# A minibinder against Desulfitobacterium DNA polymerase III subunit beta

The starting design is a 77-residue minibinder that lays its second and third helices against DNA polymerase III subunit beta from Desulfitobacterium. All structures and binding effects here are computed, not measured.

Target sequence: MKHEAAINEYKERLSHKLGDNLIVAKLFGSVARGTDTPESDIDILVLLEDVDERTRDEIVEATVDVNVEHDVVICPVVMTATEYKFPLFQETSFYQAIEREGIVL

Starting binder: SIEEKAARLFKLIKELERAAKEYVKNKDEATKKKIYKLMKEDTKIVSTGFVNGPAFAELLKEYRKLYREVLKILKKQ

A model of the two together, with the target as the first chain:
Amino acid sequence: MKHEAAINEYKERLSHKLGDNLIVAKLFGSVARGTDTPESDIDILVLLEDVDERTRDEIVEATVDVNVEHDVVICPVVMTATEYKFPLFQETSFYQAIEREGIVL
Amino acid sequence: SIEEKAARLFKLIKELERAAKEYVKNKDEATKKKIYKLMKEDTKIVSTGFVNGPAFAELLKEYRKLYREVLKILKKQ
Repeated sequence: MKHEAAINEYKERLSHKLGDNLIVAKLFGSVARGTDTPESDIDILVLLEDVDERTRDEIVEATVDVNVEHDVVICPVVMTATEYKFPLFQETSFYQAIEREGIVL
Repeated sequence: SIEEKAARLFKLIKELERAAKEYVKNKDEATKKKIYKLMKEDTKIVSTGFVNGPAFAELLKEYRKLYREVLKILKKQ
């Protein structure tokens, strides 16, 4: 898997900071499909039980730190379990792509 | 709203572009700290929830291109 070191460090930082609030992190998009180029973003769903300002700041800090350290572009999408389960959201091509090709980190 | 996110992101993209150009000229620590702050503000906007729409998608593409250029500038010696 490309960017394995960066993705592993990101997952470890999120797990450490968020604890049980982190339901799952899933890689999706071109990297998950294996169709990525060197200029592809690393798209990661960060699914949480709850989101507050501290949680957002911690995710943002980890994202920028890993991106700078590893010279990659991790693009997180932060959602709550409630948002992810909404029937209208589950009709989107975004949800369907994650369920089809997402890789649990 | 998506319109508010797009307006803020557009403004922040322009600020990040200016700070990156200044950093290339001077390489000073204050400008580097400003770049990190802007990158965090941008990341906070783009990471919140699901965002879909053709105009915002194009803005994200420009943002991600600039973000990569900034990473290269920060890595240069």

On binder helix 2, Y36, M39, K40 and T43 cover a largely nonpolar ridge formed by target V60, T63, V64 and V68. Binder K44 pairs with target E53 and D57, while binder S47 and G49 make backbone hydrogen bonds to target V78. From helix 3, R64 and R68 reach the target's acidic E39–D41 loop, and Y67 and L71 rest against target N67.

## The ridge and its acidic flanks

In the M39L/R68H/K75L variant, predicted recognition of the target is far poorer. Originally, M39 touches target V64, R68 bonds to the acidic loop, and K75 grazes target D71. The variant has no reliable placement. A shorter, mostly neutral histidine may serve the loop badly, but any of these mutations could be responsible. The starting design remains the running best.

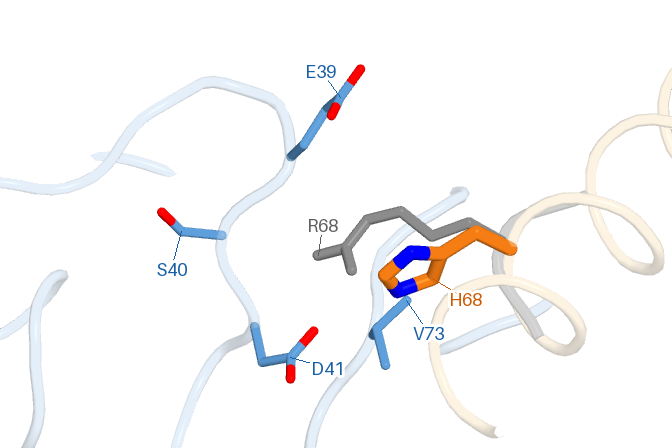
R68H is overlaid on the earlier pose, with the old side chain gray, the new one orange, and target E39, S40, D41 and V73 blue. In every panel, a dashed line is a polar contact in that particular model; only those that persist from model to model count as bonds in the text.

In the computational screen, T43A is predicted to weaken binding. Threonine contacts target V60 and T63, whereas alanine reaches only V60, probably leaving the ridge less well covered. Binder T48 also loses its hydrogen bond to target R56, and binder F50 its contact with target F89. T43 stays.

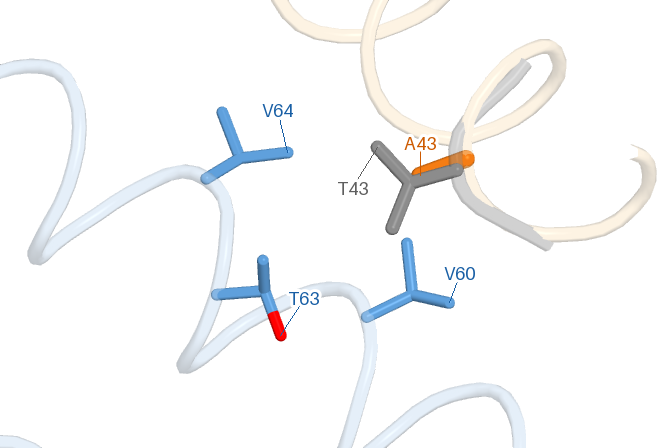
T43A is shown beside target V60, T63 and V64.

It would seem that K44L/G49A/K75E leaves predicted affinity lower. Leucine preserves packing against target R56 and V60 but cannot form the salt bridges to E53 and D57. A49 loses the backbone bond to target V78, and E75 brings negative charge near target D71. Each could contribute, and none is kept.

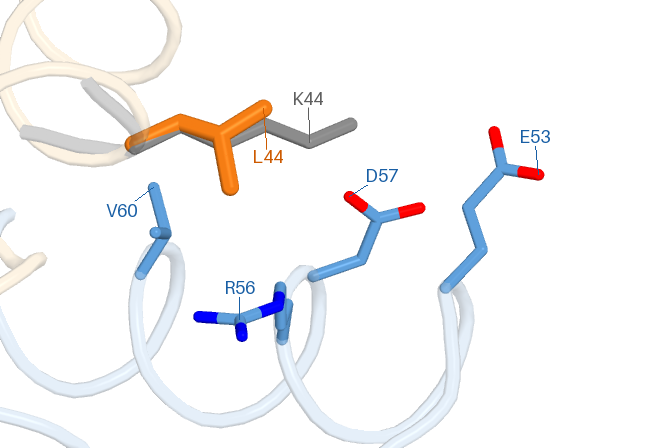
K44L is shown among target E53, R56, D57 and V60.

The next step alters the binder by K44Y, and its modelled grip loosens greatly. No trustworthy bound arrangement emerges. Because this mutation comes alone, it suggests that the site beside target E53 and D57 prefers a flexible positive side chain to a bulky neutral ring. K44 is retained.

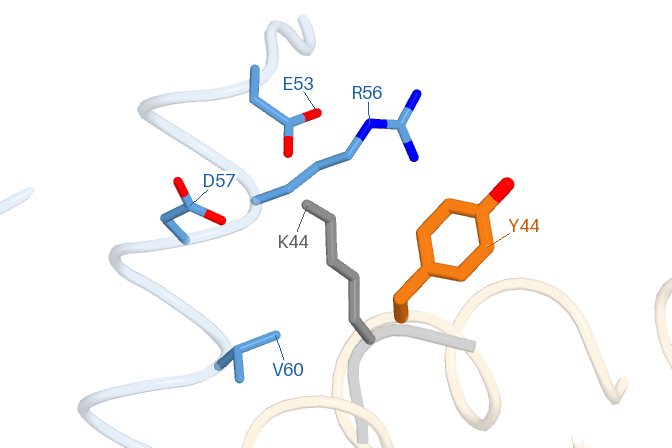
K44Y is overlaid on the earlier pose beside target E53, R56, D57 and V60.

## The connecting loop and neighboring helices

With G49F/F50M/K75S in place, the binder is expected to bind about as before. F49 gives up the backbone bond to target V78 and only brushes V77. M50 contacts target M79 and F89 instead of F89 and F94, and S75 has no lasting partner. The binder's loop appears tolerant, but the running best is unchanged.

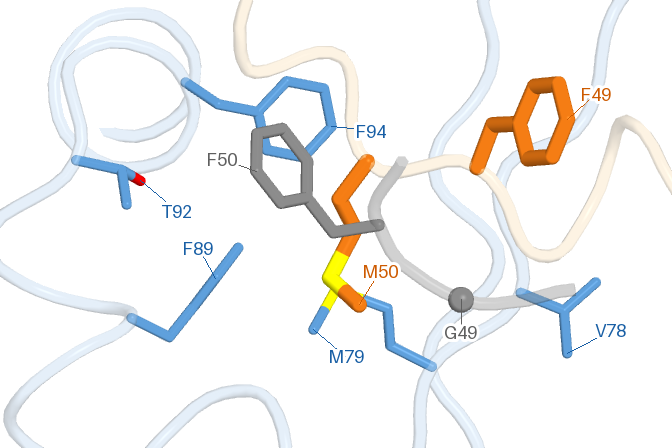
G49F and F50M are shown with target V78, M79, F89, T92 and F94.

Seemingly, the Y67E variant's computed affinity is about the same as that of the running best. Glutamate still hydrogen-bonds to target N67, although the ring's packing against N67 and V73 disappears. The polar contact may be enough here. The mutation is not carried forward.

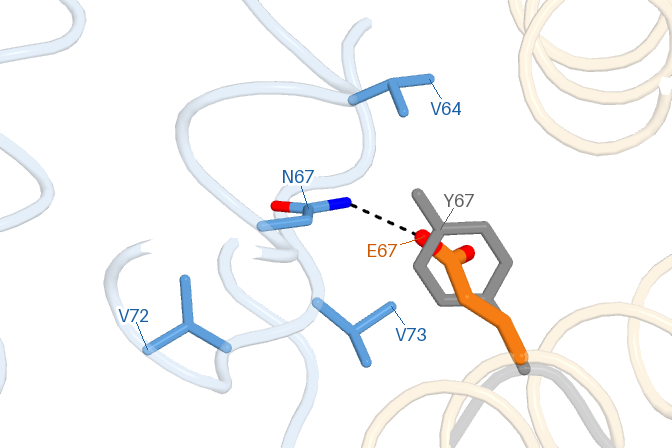
Y67E is shown near target V64, N67, V72 and V73.

In the F50L variant, predicted recognition of the target is better. Phenylalanine lies against target F89 and F94, yet leucine has no persistent contact. Elsewhere, binder T43 gains target P76, while binder K40 loses its salt bridge to target E61 and binder T48 its hydrogen bond to target R56. These contacts do not readily explain the gain. F50L joins the running best.

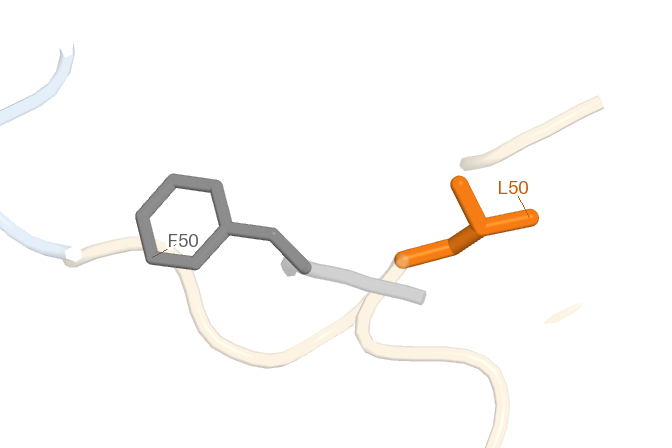
F50L is shown with the old binder overlaid on the new pose and no target residue near enough to draw.

The screen predicts that T48S weakens binding. T48 now only skims target R56, and serine, a methyl group smaller, makes no stable contact. Binder T43 also loses target P76, so the methyl may help position the end of helix 2. T48 stays.

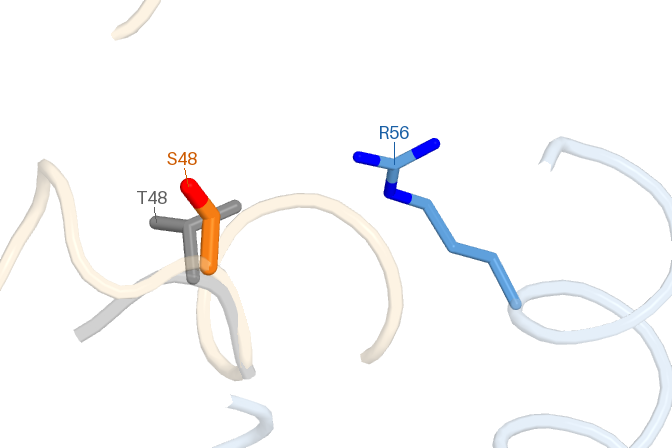
T48S is shown beside target R56.

It appears that Y36H leaves modelled affinity much lower. In the running best, tyrosine covers target V64 and V68 and hydrogen-bonds to D65. Histidine retains only V68, suggesting that its smaller, more polar ring cannot span this part of the ridge. Y36 is kept.

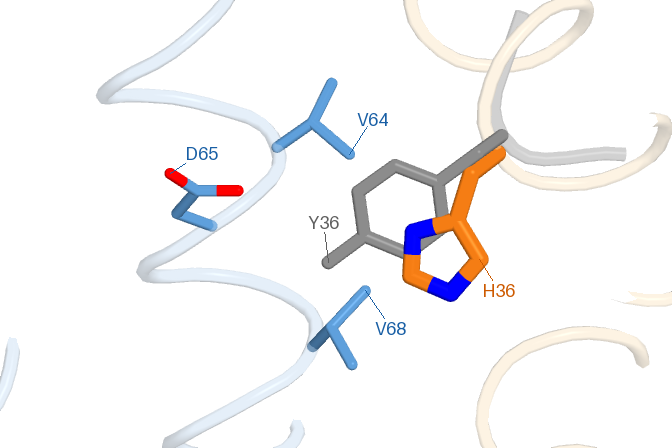
Y36H is shown with target V64, D65 and V68.

## The target's loops and strand

The binder is next altered by R68K, and its predicted grip stays about as it was. Lysine keeps the salt bridge to target D41, the hydrogen bond to the E39 backbone and the contact with V73, though it loses the bond to S40. Either long, positive side chain seems to suit this loop. The running best keeps R68.

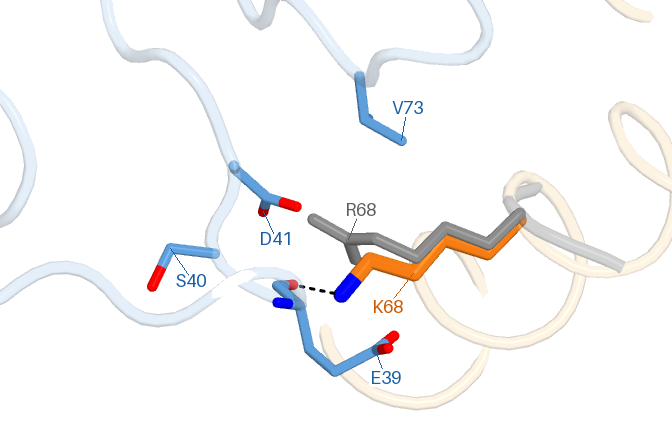
R68K is shown against target E39, S40, D41 and V73.

Once S47L/L71M/K72G is introduced, the binder is predicted to bind far more loosely. Beforehand, S47 sits against target P76 and bonds to R56 and V78, L71 contacts target N67, V68 and D71, and K72 grazes D71. The variant cannot be placed with confidence. Leucine might crowd the close backbone approach at position 47, or glycine might destabilize helix 3. All three mutations are dropped.

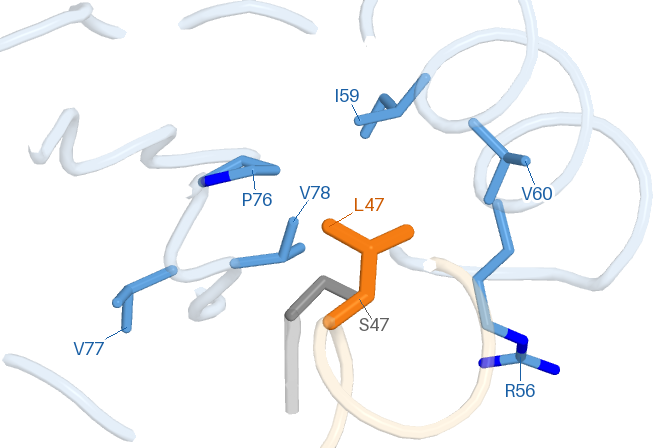
S47L is shown among target R56, I59, V60, P76, V77 and V78.

Compared with the running best, the M39Y/R68K/L71R variant seemingly has much lower computed affinity. No dependable pose remains to compare with the old contacts. Since R68K alone is tolerated, suspicion falls on the larger ring beside target V64 and the new charge beside target V68, though their effects cannot be separated. The variant is set aside.

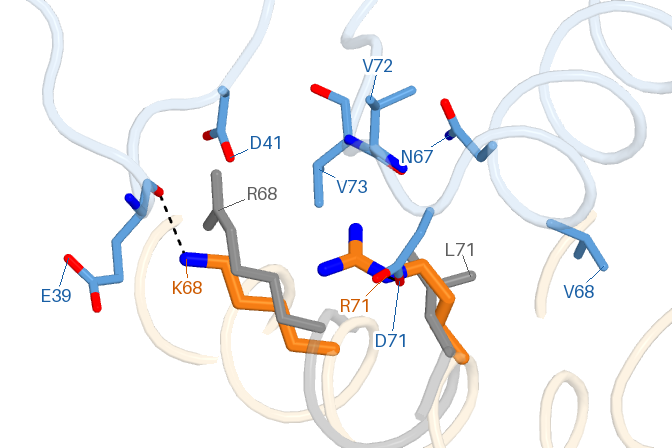
R68K and L71R are shown with target E39, D41, N67, V68, D71 and V73.

In the S47A/L71V/K75R variant, modelled recognition of the target is better. Alanine loses the hydrogen bond to target R56 but keeps the P76 contact and V78 backbone bond, and valine retains leucine's partners. R75 exchanges a salt bridge with target D71 for hydrogen bonds to the backbone of V68 and E69, while lying against V68 and D71. Binder K72 now pairs with target D71, and binder L74 reaches target V68. Helix 3 may therefore sit more snugly, although no single mutation can take the credit. All three enter the running best.

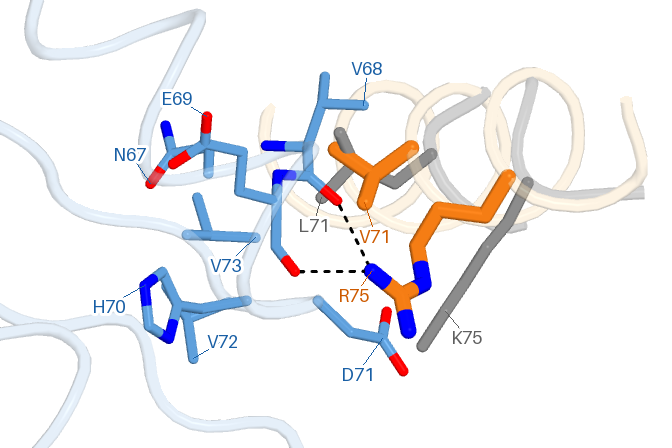
L71V and K75R are shown along target residues N67 through V73.

## The charged rim and outer surface

Altering the binder by K44R/Y63W/K72R tightens its predicted grip. R44 keeps the salt bridges to target E53 and D57, with its packing shifted from V60 to R56. W63 reaches target C75, where tyrosine had no steady partner, and R72 preserves the pairing with target D71. The larger ring and arginine's broader charged group are both plausible contributors. This variant becomes the running best.

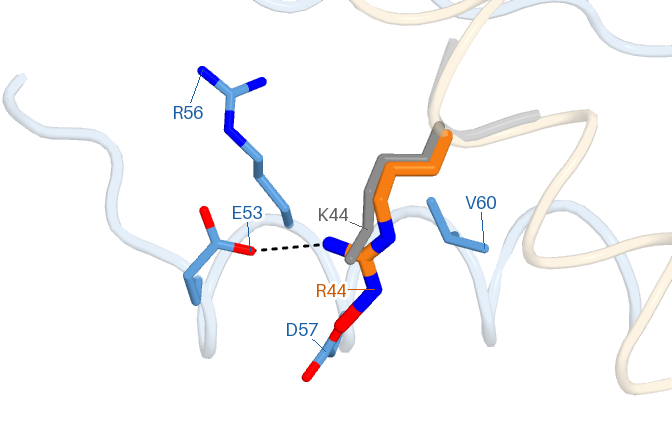
K44R is shown among target E53, R56, D57 and V60.

It would seem that K5E/K21E/K40R leaves expected affinity about where it was. Binder positions 5 and 21, on helix 1, make no lasting target contact with either charge. R40 lies across target V60, E61 and V64 as lysine does, probably because both offer a long nonpolar stem. These mutations are not kept.

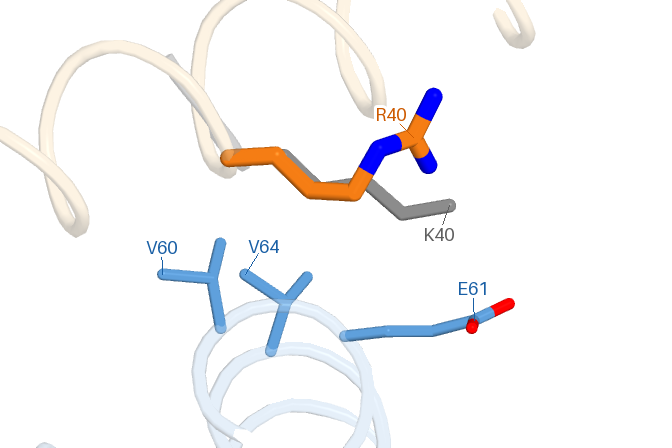
K40R is shown over target V60, E61 and V64.

The binder is altered by N26T/L60M/R68K, and its computed grip is essentially unchanged. Binder positions 26 and 60 do not engage the target before or after. K68 keeps the contact with target V73, moves its hydrogen bond from the backbone of S40 to that of P38, and pairs with E39, apparently an even trade. The running best stands.

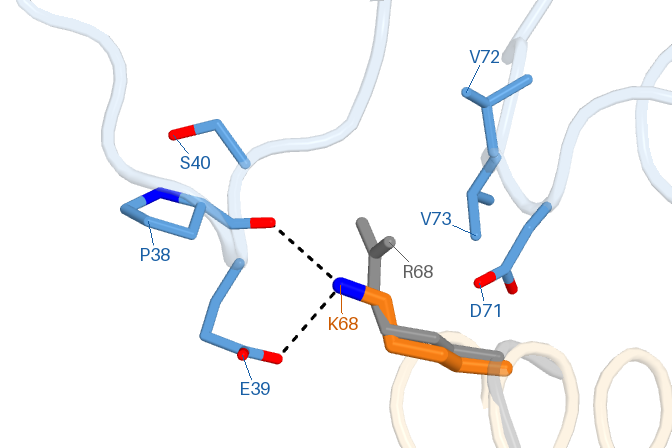
R68K is shown with target P38, E39, S40, D71, V72 and V73.

## The whole interface

The best design overall carries K44R/S47A/F50L/Y63W/L71V/K72R/K75R. It is predicted to bind far better than the starting design, with a confidently modelled interface.

Final binder: SIEEKAARLFKLIKELERAAKEYVKNKDEATKKKIYKLMKEDTRIVATGLVNGPAFAELLKEWRKLYREVVRILRKQ

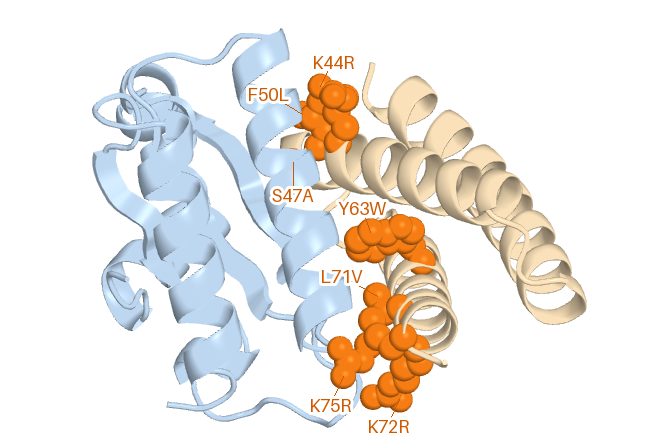
The final complex shows the target in pale blue and the binder in pale orange, with side chains that differ from the start as orange spheres.

The predictions favor a binder that covers the target's V60–V68 ridge with nonpolar surface and meets the surrounding acids with positive charge. On helix 2, single mutations support tyrosine at 36, threonine at 43 and 48, and a basic residue at 44. Grouped mutations suggest, less firmly, methionine at 39 and a small residue at 47, where the backbone meets target V78. In the binder's loop, leucine is preferred to phenylalanine at 50, for reasons that remain unclear.

On helix 3, position 67 accepts tyrosine or glutamate as a partner for target N67, and 68 accepts arginine or lysine. Tryptophan at 63, valine at 71 and arginine at 72 and 75 are favored as parts of combinations. The predictions argue against shrinking binder residues 36 and 43 or removing the charge at 44 and, more tentatively, against bulk at 39 or 47, charge at 71, glycine at 72, or an acid facing target D71.